# Tuning a minibinder against a PilZ domain-containing protein

The starting design is an 83-residue minibinder that lays its first and third helices against a PilZ domain-containing protein from Psychromonas.

Starting design: MSDRDLKRAISYVAHIAMVLAEEILERHGGPVAGVVSRLRGIRARIKREMRRRRPSLRRLLRLHREFAAEWAELIRLDRRLRQ

Target, possibly one domain of the full protein: MFFAPDDKRSFQRMELELPIEITKGTVAVKGICKDLSSTGMLITFSDTRLHAGDEVHIKLDTSDERFPPLDADATLLRVDEQEIGFSAAVNFITLK

Backbone model:
Amino acid sequence: MFFAPDDKRSFQRMELELPIEITKGTVAVKGICKDLSSTGMLITFSDTRLHAGDEVHIKLDTSDERFPPLDADATLLRVDEQEIGFSAAVNFITLK
Amino acid sequence: MSDRDLKRAISYVAHIAMVLAEEILERHGGPVAGVVSRLRGIRARIKREMRRRRPSLRRLLRLHREFAAEWAELIRLDRRLRQ
Repeated sequence: MFFAPDDKRSFQRMELELPIEITKGTVAVKGICKDLSSTGMLITFSDTRLHAGDEVHIKLDTSDERFPPLDADATLLRVDEQEIGFSAAVNFITLK
Repeated sequence: MSDRDLKRAISYVAHIAMVLAEEILERHGGPVAGVVSRLRGIRARIKREMRRRRPSLRRLLRLHREFAAEWAELIRLDRRLRQ
């Protein structure tokens, strides 16, 4: 998956609030998607076991059947410590 | 991501956003109805493009930009109406 700074294919980010679950192996972490585009997301979470460079699996954390399933393999590009918890930029590898 | 994956992602994102837009409409009614109606229209155009034999990434990216612009307006209205 490629996310280039000069990519002329514009990937407008849409601000939102979606509960998500991030899985790395047996580690499952609850988080929030704060913005979403066709190529990635900005997420927040509190767990210290997720790090930059990790490959993770992301799903919506909802039982609401109106939502289409979101089911993505992704890479955490950066993880920034916030006053409470963490913020991370995520690039999708594959959307299932 | 392949071009096929990008096309699918545009469709997924519009679908997810549309569920949230309908919730905002349910909450506020008339003041957001125009924007939600325009979002529905753009999403319908995205769905129609995805059903074609060879969907155009260029057209889908254009539709995504249109959708995202209306989405930003919806979010601005939602924030204002909650105050």

Nothing here has been measured; every structure and outcome is a computed prediction.

Along the binder's first helix, V13, I16, V19 and L20 cover a greasy patch that includes target M14, L18, L36 and F67. On the third helix, H64 and W71 hydrogen-bond to the target backbone. Each variant is built on the best design so far, called the reference, and compared with it.

## R8Q, R65L and F67Y

In the first helix, R8 hydrogen-bonds to the backbone of target L95 and K96. In the third, R65 has no steady partner and binder F67 rests on target M14. Is the R8Q, R65L and F67Y variant a weaker or stronger partner for the target?

Apparently neither, by prediction, so the reference stays. Q8 loses the hydrogen bonds, L65 reaches target Q12, and Y67 keeps its contact. These changes may be minor or may cancel out.

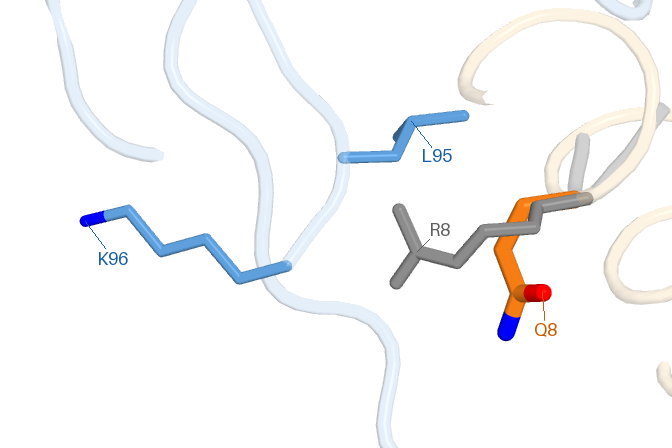
R8Q beside target L95 and K96, with the old side chain gray, the new one orange and target residues blue. Throughout, dashed lines are the polar contacts of just the one model drawn; the description keeps to bonds found in a majority of the models.

## V19L and E23Y

First-helix V19 sits against target R66 and F67, while E23 forms a salt bridge with that arginine near the target's acidic D64. What's the likely effect of V19L with E23Y?

Likely a large loss in predicted binding, and both swaps are dropped. No reliable placement emerges for the binder. Tyrosine cannot make the salt bridge and leucine may crowd the valine's site, so either could be responsible.

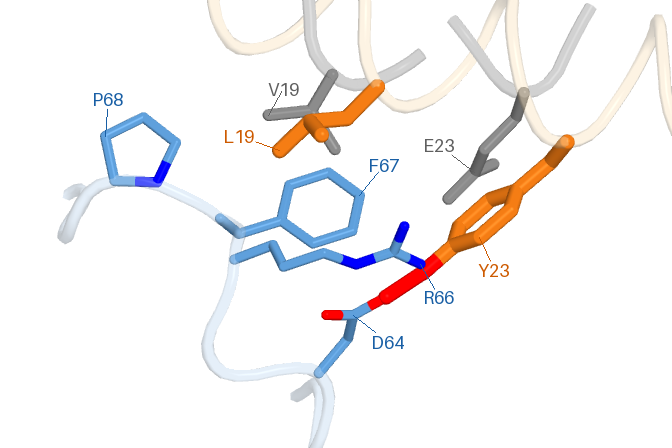
E23Y and V19L with target D64, R66, F67 and P68.

## V19S and R79K

V19S puts a small polar group against target R66 and F67. R79K shortens the third-helix side chain that pairs with target E15. Is binding lower or higher after these swaps?

Lower, as modelled, and the reference holds. The complex is too uncertain to reveal contacts. Since lysine keeps the positive charge, losing valine's nonpolar surface is a plausible cause, though it is not tested alone.

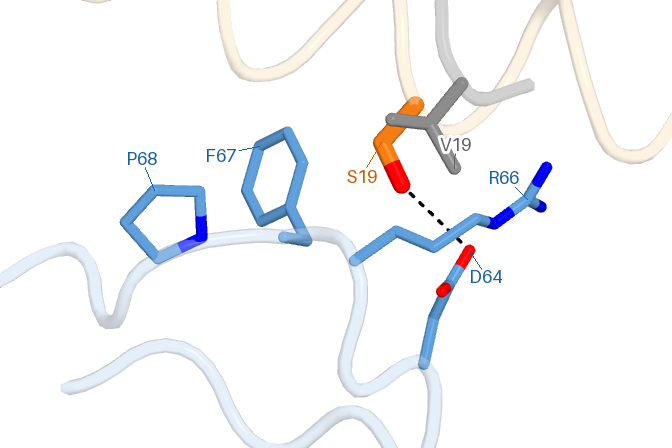
V19S with target D64, R66, F67 and P68.

## L57S and R65E

Neither L57 nor R65, both in the third helix, has a steady hold on the target. Is the L57S and R65E variant a weaker or stronger partner?

Neither, the prediction suggests, and it is set aside. The new residues also stay clear of the target, which probably explains why even a charge reversal is tolerated.

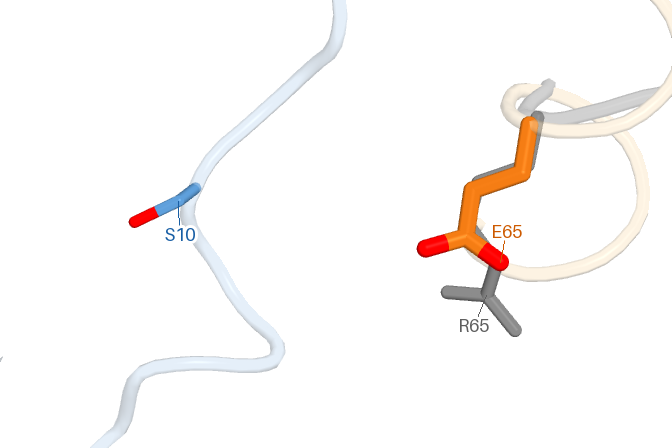
R65E with target S10.

## L61R, H64T and A68G

Along the third helix, L61 leans on target F11, H64 hydrogen-bonds to the backbone of target Q12, and A68 touches that same glutamine. What's the likely effect of L61R, H64T and A68G?

Likely a gain in predicted binding, making this the new reference. R61 still lies against target F11, T64 and G68 only graze the target, and binder I10 now meets F11 too. Smaller side chains may let the helices settle differently, but no single swap can take the credit.

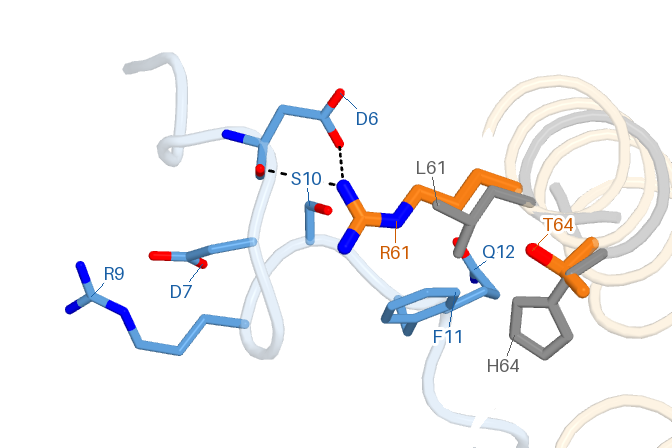
L61R and H64T with target D6, D7, R9, S10, F11 and Q12.

## M1A and R79Y

M1, in the binder's opening loop, rests on target F92, and R79 makes its salt bridge with target E15. Is binding lower or higher after M1A and R79Y?

Far lower, by prediction, so neither is kept. With no trustworthy arrangement to inspect, the reason must be inferred: alanine lacks methionine's nonpolar reach, and tyrosine lacks the charge that complements a glutamate.

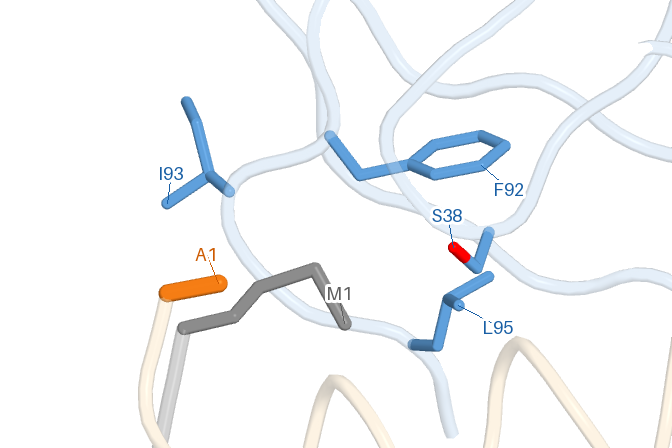
M1A with target S38, F92, I93 and L95.

## M1W and R8E

M1W enlarges the residue touching target F92. R8E reverses the charge of the side chain bonded to the backbone of target L95 and K96. Is this variant a weaker or stronger partner?

Weaker, it appears from the model, and the reference stands. W1 lies against target F92 and hydrogen-bonds to its backbone, while E8 loses contact. Losing R8's bonds was tolerated in the R8Q variant, so the cost may lie in the negative charge or the bulky tryptophan.

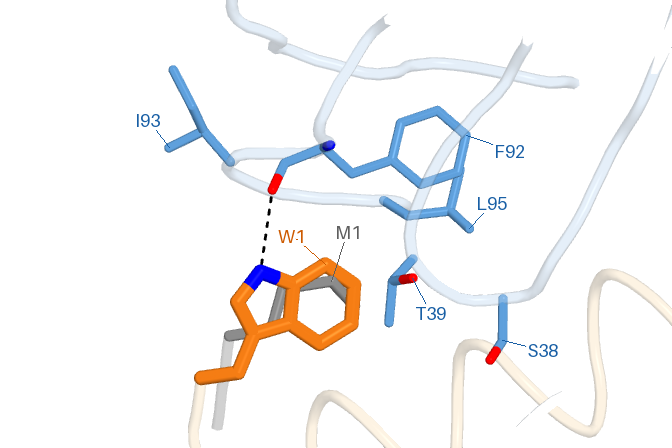
M1W with target S38, T39, F92, I93 and L95.

## M1L and R61I

Binder M1 and R61 each lay a long, flexible side chain against an aromatic residue, target F92 and F11 respectively. What's the likely effect of M1L with R61I?

Likely a loss in computed binding, and the pair is discarded. L1 shifts to target T39, and I61 finds no steady partner. Branching alone is a poor explanation, since the original L61 also reaches target F11; the exact shape may matter more than greasiness.

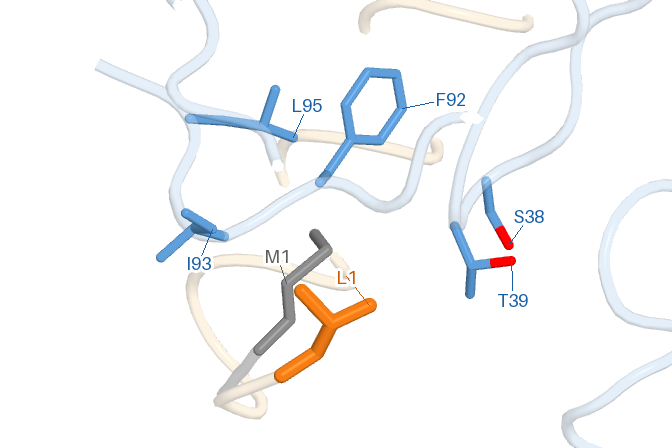
M1L with target S38, T39, F92, I93 and L95.

## R8W, R61E and G68H

R8 bonds to the backbone of target L95 and K96, R61 contacts target F11, and G68 skims target Q12. Is binding lower or higher after R8W, R61E and G68H?

Much lower, as predicted, with no dependable binding position, so the reference stays. Two positive charges go, a negative one arrives, and a ring replaces the smallest residue. Charge, crowding or both could be at work.

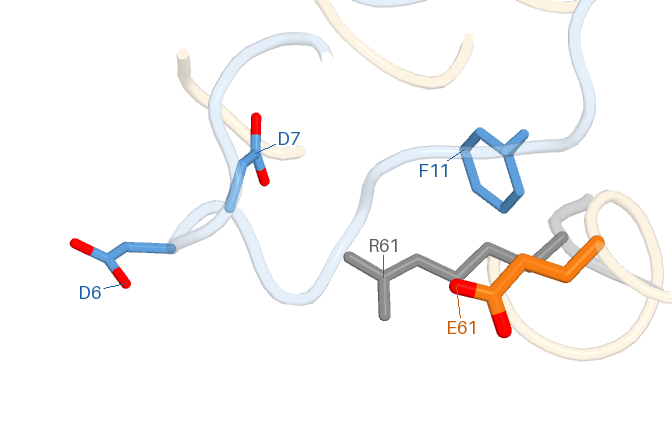
R61E with target D6, D7 and F11.

## I10Q, V19L and L20V

In the first helix, I10 touches target F11, V19 meets target R66 and F67, and L20 nestles among target L16, L18 and F67. Is the I10Q, V19L and L20V variant a weaker or stronger partner?

Far weaker, the model indicates, and it is dropped. Its contacts cannot be read with confidence. Valine may fall short of the patch that L20 fills, and glutamine adds polarity. V19L again accompanies a large loss, but is not isolated.

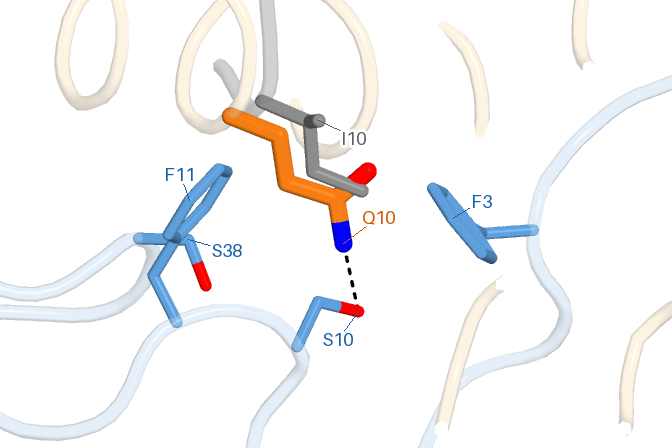
I10Q with target F3, S10, F11 and S38.

## L6E and T64H

First-helix L6 rests on target F11, while T64 only brushes target F11 and Q12. What's the likely effect of L6E together with T64H, which restores the original histidine?

Likely a large gain in predicted binding, and this becomes the reference. H64 hydrogen-bonds to the backbone of target Q12 and fits against target Q12, S37 and S38. E6 just grazes target S38 and T39, while binder I10 and A17 lose their contacts with target F11 and M14. Histidine's polar ring plausibly suits this polar site, though E6 may contribute.

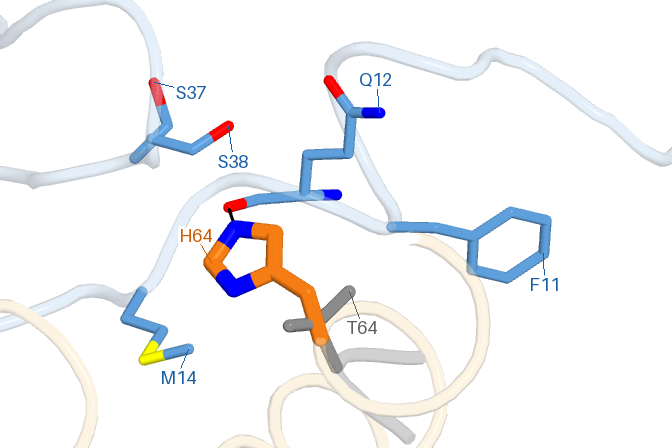
T64H with target F11, Q12, M14, S37 and S38.

## I16Q and V19F

Midway along the first helix, I16 contacts target L18, F67 and P68, with V19 one turn away on target R66 and F67. Is binding lower or higher after I16Q and V19F?

Far lower, as computed, and the reference is unchanged. The binder finds no convincing position. A polar amide probably fits poorly in this greasy patch, and phenylalanine may be too large for the valine's place.

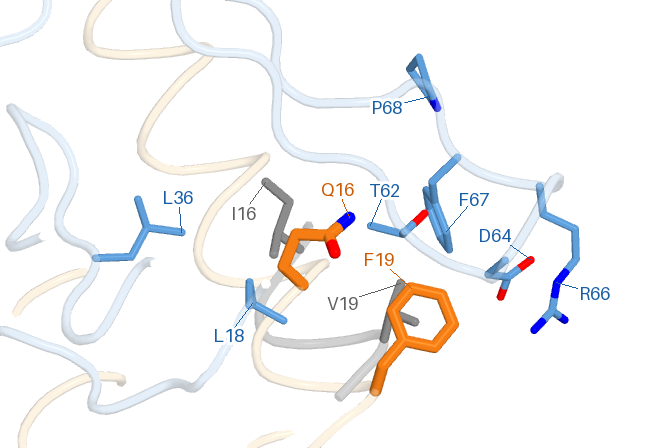
I16Q and V19F with target L18, L36, T62, D64, R66, F67 and P68.

## Y12I and H15D

Two first-helix residues face target P68: Y12 hardly reaches it, while H15 sits against it. Is the Y12I and H15D variant a weaker or stronger partner?

Much stronger, it appears from the prediction, and it becomes the reference. I12 settles on target L70, and D15 keeps the proline contact. Binder D5 now hydrogen-bonds to the backbone of target L95, and binder R8 and A9 press against that leucine. The compact isoleucine may let the helix seat more closely, although the two swaps are not separated.

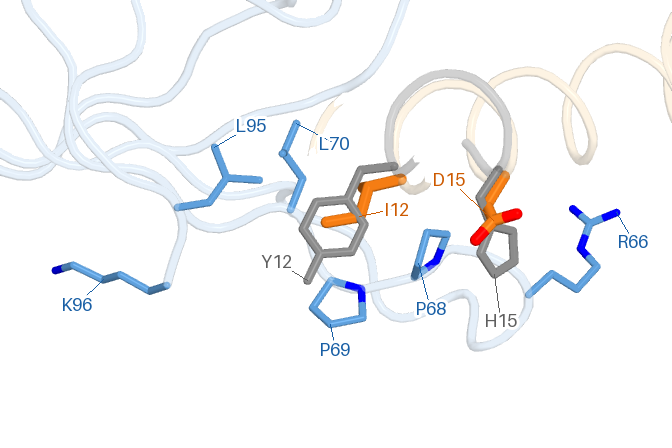
Y12I and H15D with target R66, P68, P69, L70, L95 and K96.

## D5E, I10W and E23Q

Along the first helix, D5 bonds to the backbone of target L95, I10 now touches target S38, and E23 pairs with target R66. What's the likely effect of D5E, I10W and E23Q?

Likely a large loss in modelled binding, so none is kept. E5 lets go, W10 scarcely meets target S38, and binder R8, A9 and I12 lose their packing on target L95 and L70. Q23 hydrogen-bonds to target D64 and touches target F67, while binder E26 takes over the salt bridge. Since that end finds substitutes, the loosened start of the helix seems the likelier cause.

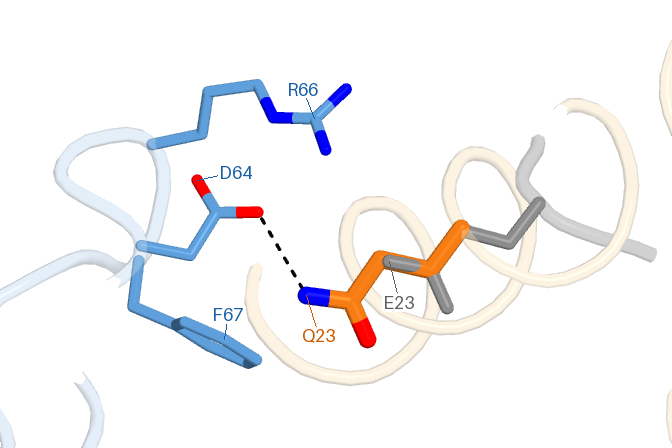
E23Q with target D64, R66 and F67.

## A17S, H64S and E73F

In this reference, A17 again touches target M14, and H64 lies against target S37 and S38, bonding to the latter's backbone. Third-helix E73 has no steady partner. Is binding lower or higher after A17S, H64S and E73F?

Lower, by prediction, and the reference holds. Both serines make only glancing contacts, and F73 stays off the target. Serine is probably too short to replace histidine, and may suit the target methionine less well than alanine does.

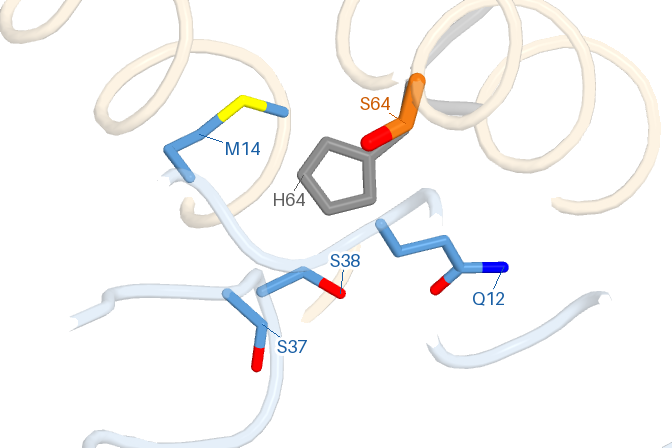
H64S with target Q12, M14, S37 and S38.

## A9S and E73F

First-helix A9 is tucked against target S38 and L95, while E73 lies outside the interface. Is the A9S and E73F variant a weaker or stronger partner?

Apparently neither, as modelled, so it is not adopted. S9 keeps both contacts and adds a hydrogen bond to the backbone of target S38, which may only repay the cost of taking a hydroxyl out of water. F73 again makes no steady contact, suggesting that the serines caused the previous loss.

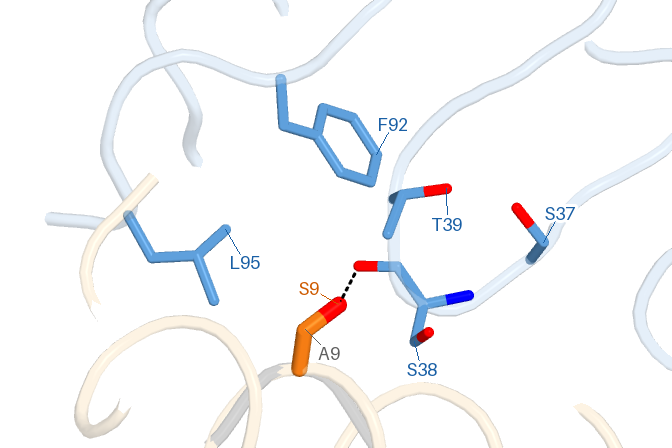
A9S with target S37, S38, T39, F92 and L95.

## R62G and R65K

In the third helix, R62 has no lasting target contact, and R65 now rests on target Q12. What's the likely effect of R62G with R65K?

Likely no real change in predicted binding, and the reference stays. G62 remains out of contact and K65 only brushes the glutamine, so that contact probably contributes little.

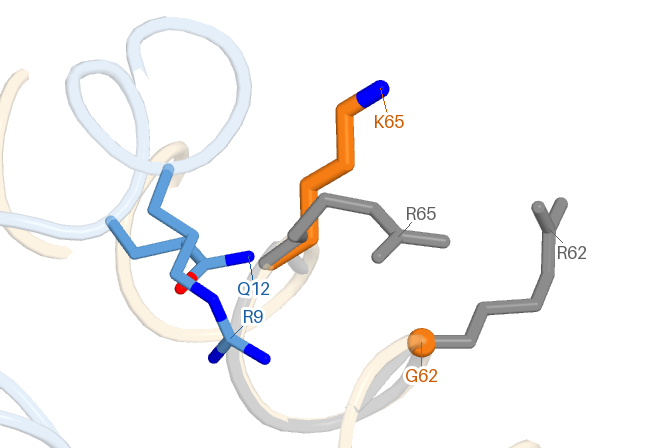
R65K and R62G with target R9 and Q12.

## The design carrying L6E, Y12I, H15D, L61R and A68G

The best design overall is the reference established by Y12I and H15D. Its interface is confidently modelled, and it is predicted to bind far better than the start.

Final design: MSDRDEKRAISIVADIAMVLAEEILERHGGPVAGVVSRLRGIRARIKREMRRRRPSLRRLRRLHREFGAEWAELIRLDRRLRQ

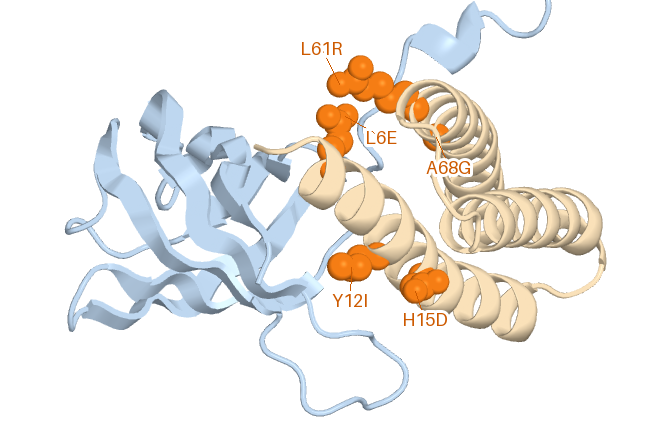
The whole final complex, with the target pale blue, the binder pale orange and side chains that differ from the start as orange spheres.

## What this target wants from a binder

The predictions favor a first helix with compact nonpolar side chains: I12 on target L70, and V13, I16, V19 and L20 across the patch around target L18, L36 and F67. They also favor holding target L95 through hydrogen bonds from D5 and R8 and a small residue at position 9, with M1 on target F92.

On the third helix, they favor histidine at position 64, where it can both pack and bond to the target backbone. The best design also keeps aromatic residues at 67 and 71 on target M14, and salt bridges from E23 to target R66 and from R79 to target E15.

Because the swaps come in groups, the cautions are inferences. The predictions argue against polar residues at binder positions 16 and 19, extra bulk at 19, a shorter side chain at 20, and tyrosine in place of either salt bridge. Positions 57, 62, 65 and 73 appear tolerant of change.